The starting design is a 113-residue nanobody that rests all three of its binding loops, CDR1 to CDR3, against a mostly helical surface of an SCP2 domain-containing protein from a Candidatus Lokiarchaeota archaeon.

Target: MNGSQNENLIGFASLMHNQFVRPLENSEKFKERYKDVNLQLFFNITDASHSAVLILKNGIIDIEGIAQVDKDELEKARNQCDAMVETDMKTFVTMNDMSMIKTLGKIISGKLKIKGGKHLKLLQELRVLAEEEDAQDFF

Starting design: QVQLVESGGGLVQPGRSLRLSCAASGYNISGKFMAWYRQAPGKQRELVASIYDEEFIYYADSVKGRFTISRDNGKNTVYLQMNSLKPEDTAVYYCNVFGRNYWGQGTQVTVSS

Backbone model:
Amino acid sequence: MNGSQNENLIGFASLMHNQFVRPLENSEKFKERYKDVNLQLFFNITDASHSAVLILKNGIIDIEGIAQVDKDELEKARNQCDAMVETDMKTFVTMNDMSMIKTLGKIISGKLKIKGGKHLKLLQELRVLAEEEDAQDFF
Amino acid sequence: QVQLVESGGGLVQPGRSLRLSCAASGYNISGKFMAWYRQAPGKQRELVASIYDEEFIYYADSVKGRFTISRDNGKNTVYLQMNSLKPEDTAVYYCNVFGRNYWGQGTQVTVSS
Repeated sequence: MNGSQNENLIGFASLMHNQFVRPLENSEKFKERYKDVNLQLFFNITDASHSAVLILKNGIIDIEGIAQVDKDELEKARNQCDAMVETDMKTFVTMNDMSMIKTLGKIISGKLKIKGGKHLKLLQELRVLAEEEDAQDFF
Repeated sequence: QVQLVESGGGLVQPGRSLRLSCAASGYNISGKFMAWYRQAPGKQRELVASIYDEEFIYYADSVKGRFTISRDNGKNTVYLQMNSLKPEDTAVYYCNVFGRNYWGQGTQVTVSS
């Protein structure tokens, strides 16, 4: 059942909601481009209080927050989502600035774990579209 | 259009302090993940600090304990308080909305005796 904590997105989950959902949920470009896309992408930020599942379903975008202490829900997300990015907060905030060599080093050392990497191009596409829509956020 | 304008840079001696400001216009920073980057000559731009809320704050190891990021949503402005400045902090400092390609022109900080 949906609980009150999922309705009250917190920490990293609210960050992801502001990053992706807020700019795209009413975007006609998003709805048209992703009307046939059905994907769940799990962002497991191991030292944050909450992790997040990014949900794309037939032109709808949403975030479900998962408390890091809720081991059962984390394992469910790991097994059910089409992709996973698992890392710590430091690596997450620095990832866009990393070279290919540094990225490979994080994967080899276990600091960055990726499953379903074929879906990562979609994340980049979503980020670009969200940026375009978010640029019109006036006072 | 999104505009980020950095200010507060300058030439200072080692050990001194500077306070950088980033004023946003055409964009509401409330609820946004904001960041300071810096770029020294011949080096890649690096993340210095970022702030989402009072609990989600990141500092690079090289500045932790010396720099403080903060925000005033009412003034639509982000700050970087830089204490105990070192020659290694010499760089152009840029304000950025984390995860977006919204960059200012930067402000030069030079720490030199």

The structures here are modeled, so every effect on binding is a prediction rather than a measurement. Numbering is sequential along each chain, with no antibody scheme.

The binder's Phe33, Phe56, Tyr58 and Phe98 gather around the target's Leu15, Met89 and Val93. Its Arg100 and Tyr102 meet the acidic helix carrying target Glu131 and Asp134, and CDR1 approaches the tail beyond.

What happens if we change binder arginine 100 to aspartate? This CDR3 arginine forms a salt bridge with target Asp134, touches Glu131 and hydrogen-bonds to the Gln19 backbone.

Result: The change is predicted to be severely damaging. No reliable pose emerges, but a negative charge beside two target carboxylates would plausibly be repelled.

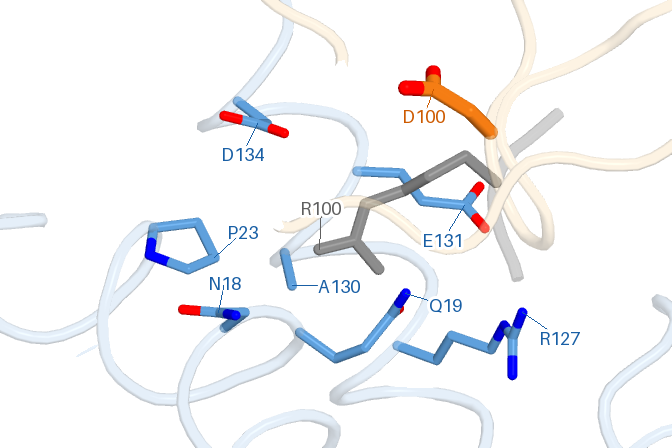
Arginine 100 to aspartate, with the old side chain gray, the new one orange and target residues, including Gln19, Glu131 and Asp134, blue. Each close-up shows one of several predicted models, with close polar atoms joined by dashes; only those that persist from model to model count as bonds in the text.

How about tyrosine 27 to proline, in CDR1? The tyrosine hydrogen-bonds to target Asp134.

Result: Proline is predicted to be tolerated, and the running best stays. It makes no lasting contact and the pose shifts. CDR3 loses hydrogen bonds, while binder Lys32 pairs with target Asp134 and binder Gln1 reaches target Phe139, perhaps in compensation.

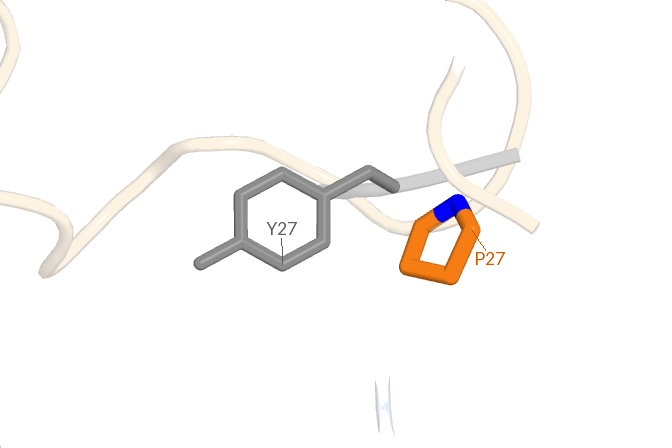
Tyrosine 27 to proline, with the old binder overlaid on the new pose and no target residue near enough to draw.

What follows from changing tyrosine 58 to tryptophan? This CDR2 ring lies against target Lys90, Val93 and Thr94.

Result: The mutant is computed to be strongly unfavorable. Tryptophan keeps target Lys90 and Val93 and loses Thr94, which hardly explains so large an effect. Its bulk may fit poorly.

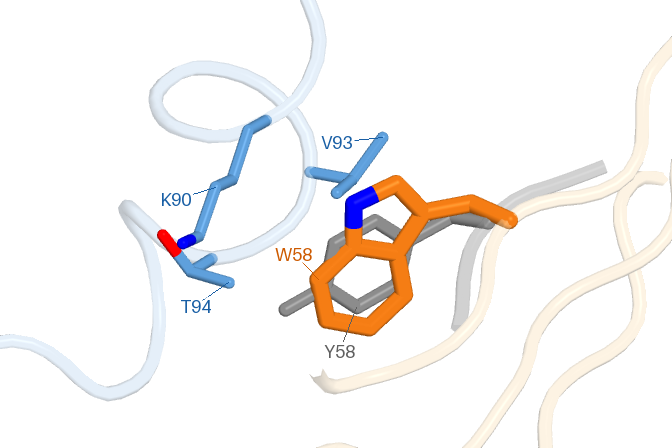
Tyrosine 58 to tryptophan, beside target Lys90, Val93 and Thr94.

And arginine 100 to serine? Again, the arginine spans target Gln19, Glu131 and Asp134.

Result: This is computed to be unfavorable. Serine only grazes target Glu131, and binder Tyr27, Asn101 and Tyr102 lose hydrogen bonds. Together with the aspartate mutant, this suggests that removing arginine's reach and charge is costly, and reversing the charge more so.

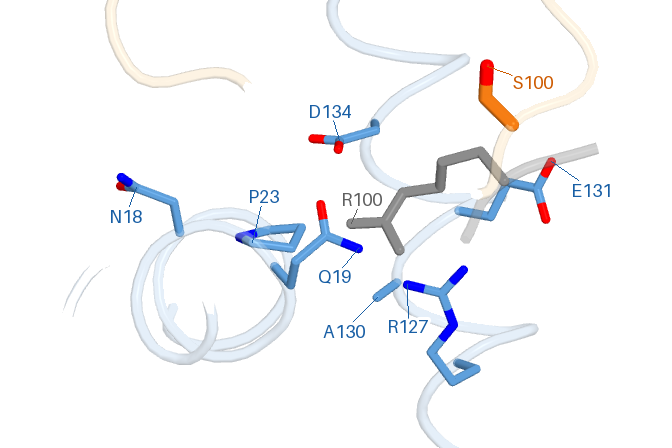
Arginine 100 to serine, with target residues including Gln19, Glu131 and Asp134.

What do you expect from tyrosine 52 to serine? This CDR2 tyrosine covers target Ser14 and Leu15 and hydrogen-bonds to Ser14 and Asn18.

Result: The change is predicted to be tolerated, but is not kept. Serine has no stable partner. New contacts may offset that, as binder Glu54 bonds to the target's Gly11 backbone and binder Phe98 meets target Phe92.

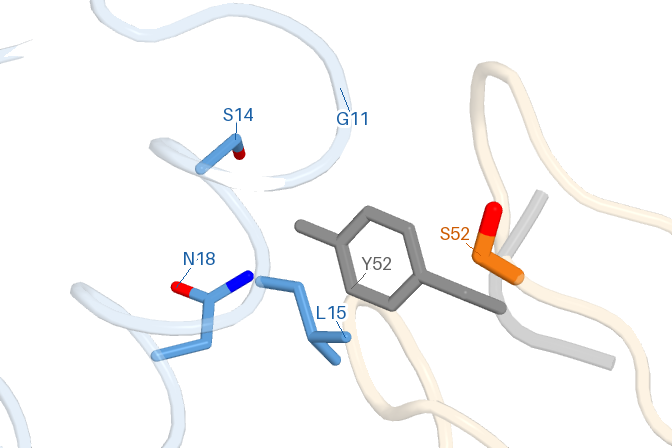
Tyrosine 52 to serine, near target Gly11, Ser14, Leu15 and Asn18.

Back at the ring lying on target Lys90, Val93 and Thr94, how does tyrosine 58 to isoleucine fare?

Result: It is computed to be neutral, so tyrosine stays. Isoleucine touches target Met89 and Lys90, and binder Arg100 adds a hydrogen bond to target Gln19. Since isoleucine also gives up Thr94, size looks the likelier explanation for tryptophan's penalty.

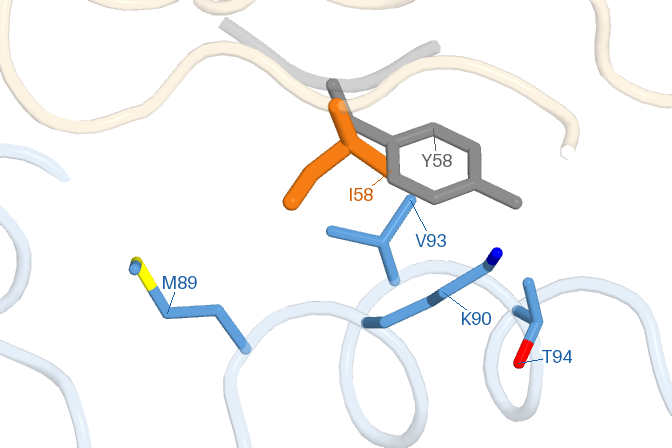
Tyrosine 58 to isoleucine, with target Met89, Lys90, Val93 and Thr94.

What if we change tyrosine 27 to lysine, replacing the residue that hydrogen-bonds to target Asp134?

Result: Lysine is predicted to be tolerated, leaving the running best as it is. It lies along target Asp137 and Phe138 and bonds to the Asp137 backbone. Binder Gln1, Val2 and Lys32 gain contacts while Asn101 loses a hydrogen bond. As with proline, the interface seems to rearrange without net benefit.

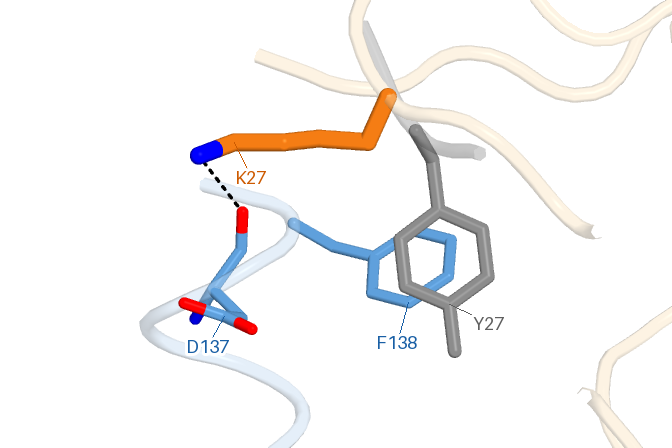
Tyrosine 27 to lysine, by target Asp137 and Phe138, with the old binder overlaid on the new pose.

Where does phenylalanine 33 to arginine take us? This CDR1 ring sits against target Leu15 and Val93.

Result: Arginine is predicted to be highly damaging. The binder cannot be placed with confidence, possibly because burying a charge between nonpolar side chains is expensive.

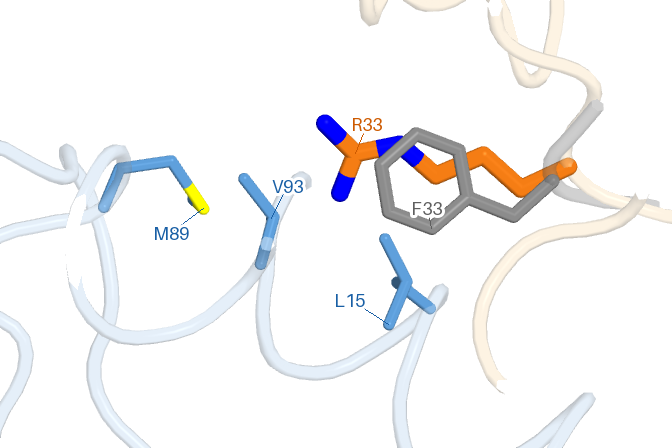
Phenylalanine 33 to arginine, near target Leu15, Met89 and Val93.

At the same spot against target Leu15 and Val93, what about phenylalanine 33 to tryptophan?

Result: The mutant is computed to be favorable and becomes the running best. Tryptophan keeps those partners and extends to target Gln19 and Phe92, although binder Leu47 leaves target Val93. The larger ring probably fills this mostly hydrophobic patch more completely.

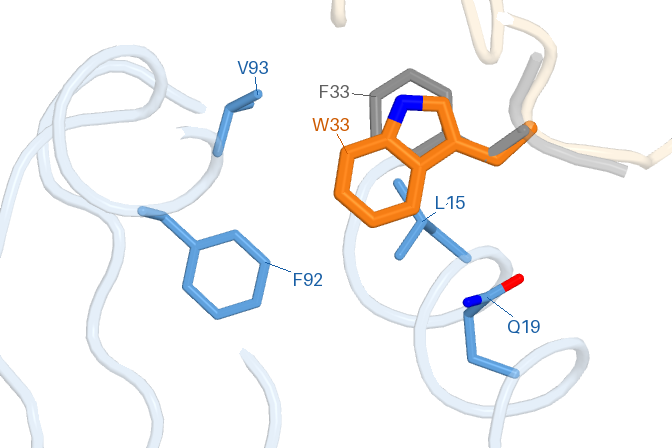
Phenylalanine 33 to tryptophan, among target Leu15, Gln19, Phe92 and Val93.

With Trp33 in place, what does phenylalanine 98 to lysine do? This CDR3 ring leans on target Val93.

Result: Lysine is predicted to be advantageous and is carried forward. It still touches target Val93, hydrogen-bonds to that residue's backbone and forms a salt bridge with Asp97, while its own backbone bonds to target Gln19. Binder Tyr37 also gains a hydrogen bond to target Asp97. Lysine likely suits the edge of the patch, offering a hydrocarbon stem to the valine and a charged tip to the aspartate.

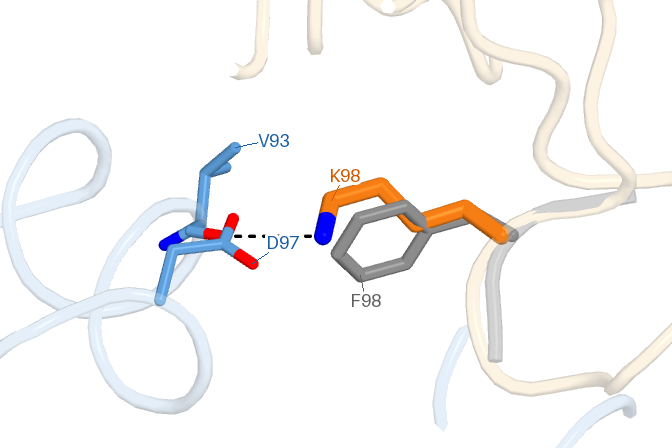
Phenylalanine 98 to lysine, beside target Val93 and Asp97.

What comes of asparagine 28 to threonine? In the running best, this CDR1 asparagine has no persistent contact with the target.

Result: The change is computed to be neutral and is set aside. Threonine finds no partner either, which may be why little changes beyond binder Tyr37 settling against target Asp97.

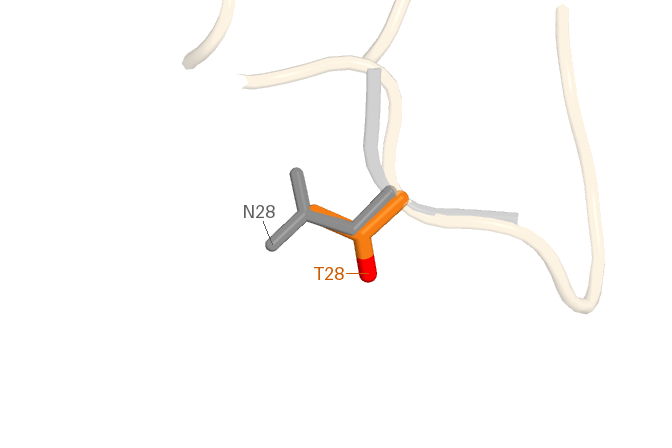
Asparagine 28 to threonine, with no target residue close enough to show.

How would you call glycine 26 to isoleucine? This CDR1 glycine just brushes Phe138 and Phe139 in the target's tail.

Result: Computed to be favorable, Ile26 joins Trp33 and Lys98 in the running best. Its side chain rests on target Phe138, and its backbone bonds to that of Phe139. Binder Val2 and Tyr27 now touch target Ala135, and binder Asn28 meets target Asp137, though binder Gly31 loses its bond to target Asn18. The added hydrophobic surface may help hold the tail along CDR1.

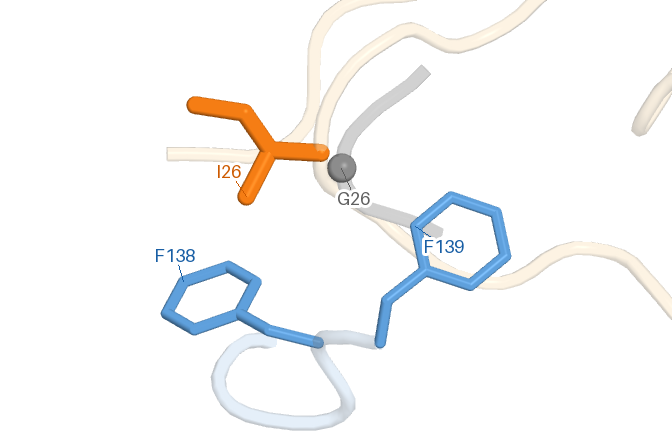
Glycine 26 to isoleucine, next to target Phe138 and Phe139.

What does asparagine 28 to threonine do in this setting? The asparagine now touches target Asp137 and Phe139, with a backbone-to-backbone hydrogen bond to Asp137.

Result: Threonine is predicted to be tolerated, and asparagine remains. It preserves those contacts and adds hydrogen bonds to the backbones of both residues. Such bonds may gain little if they merely replace bonds to water.

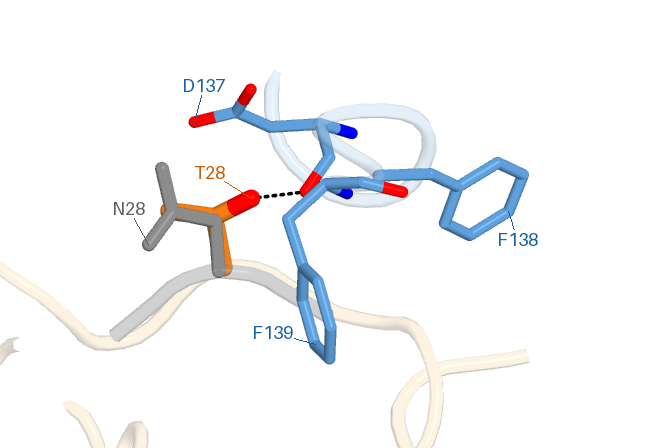
Asparagine 28 to threonine, alongside target Asp137, Phe138 and Phe139.

What about tyrosine 102 to arginine, in CDR3? The tyrosine lies across target Glu131 and Ala135 and hydrogen-bonds to their backbones.

Result: This change is predicted to be damaging. Arginine holds no steady contact despite the acidic surroundings. Elsewhere, binder Gly31, Lys32 and Arg100 gain contacts while Val2, Asn28 and Tyr37 lose some. The ring's fit against the helix apparently matters more than a complementary charge.

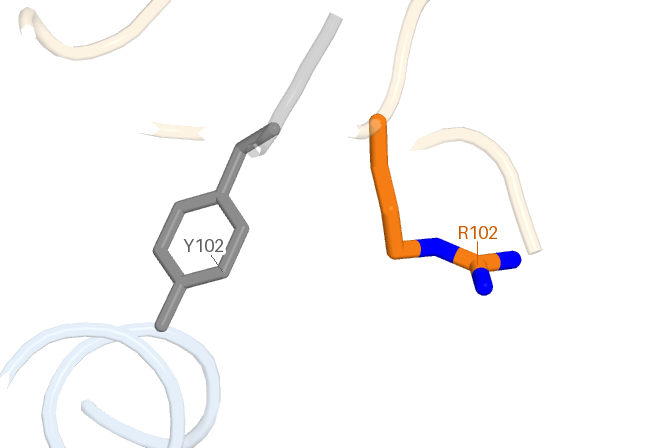
Tyrosine 102 to arginine, with the old binder overlaid on the new pose and no target residue within drawing range.

And tyrosine 52 to leucine? In the running best, the ring covers target Ser14 and Leu15, with hydrogen bonds to their backbones and to the Ser14 and Asn18 side chains.

Result: Leucine is computed to be unfavorable. It still touches target Ser14 and Leu15 but makes none of those hydrogen bonds, and binder Glu55 loses its bonds to target Ser49. New contacts from binder Ser30, Gly31 and Phe56 seem not to compensate. Serine also lost tyrosine's bonds yet was tolerated in the starting design, so the cost may depend on the rest of the binder and how it adjusts.

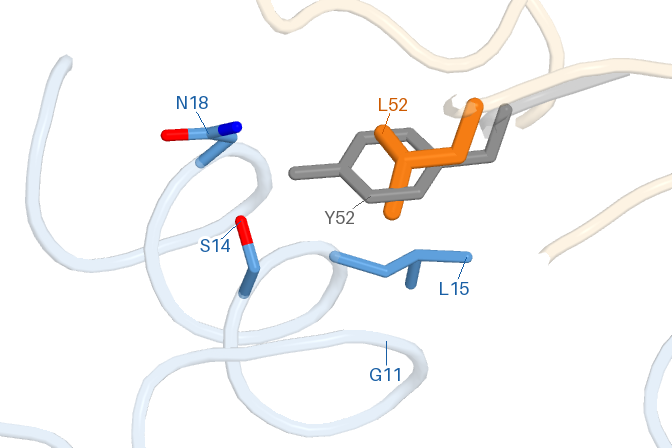
Tyrosine 52 to leucine, near target Gly11, Ser14, Leu15 and Asn18.

The best design overall combines glycine 26 to isoleucine, phenylalanine 33 to tryptophan and phenylalanine 98 to lysine. It is computed to be far more favorable than the start, with a confidently modeled interface.

Final design: QVQLVESGGGLVQPGRSLRLSCAASIYNISGKWMAWYRQAPGKQRELVASIYDEEFIYYADSVKGRFTISRDNGKNTVYLQMNSLKPEDTAVYYCNVKGRNYWGQGTQVTVSS

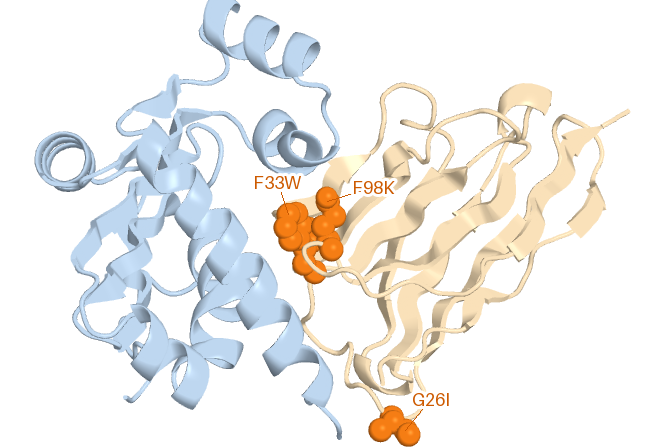
The final complex, with the target pale blue, the binder pale orange and the side chains that differ from the start as orange spheres.

So what does this target want from a binder? The predictions favor a large aromatic at binder position 33 against target Leu15, Phe92 and Val93, a lysine at 98 reaching past target Val93 to Asp97, and a hydrophobic side chain at 26 against target Phe138. They also favor keeping binder Arg100 and Tyr102 on the acidic helix, and Tyr52 over leucine beside target Ser14. Binder positions 27 and 28 accept the alternatives tried, and 58 takes tyrosine or isoleucine.

The predictions argue against tryptophan at 58, a short or acidic residue at 100, and arginine at 33 or 102. Even on this acidic surface, positive charge appears to help where it can reach a specific carboxylate, and to hurt where it displaces a well-seated ring without finding one.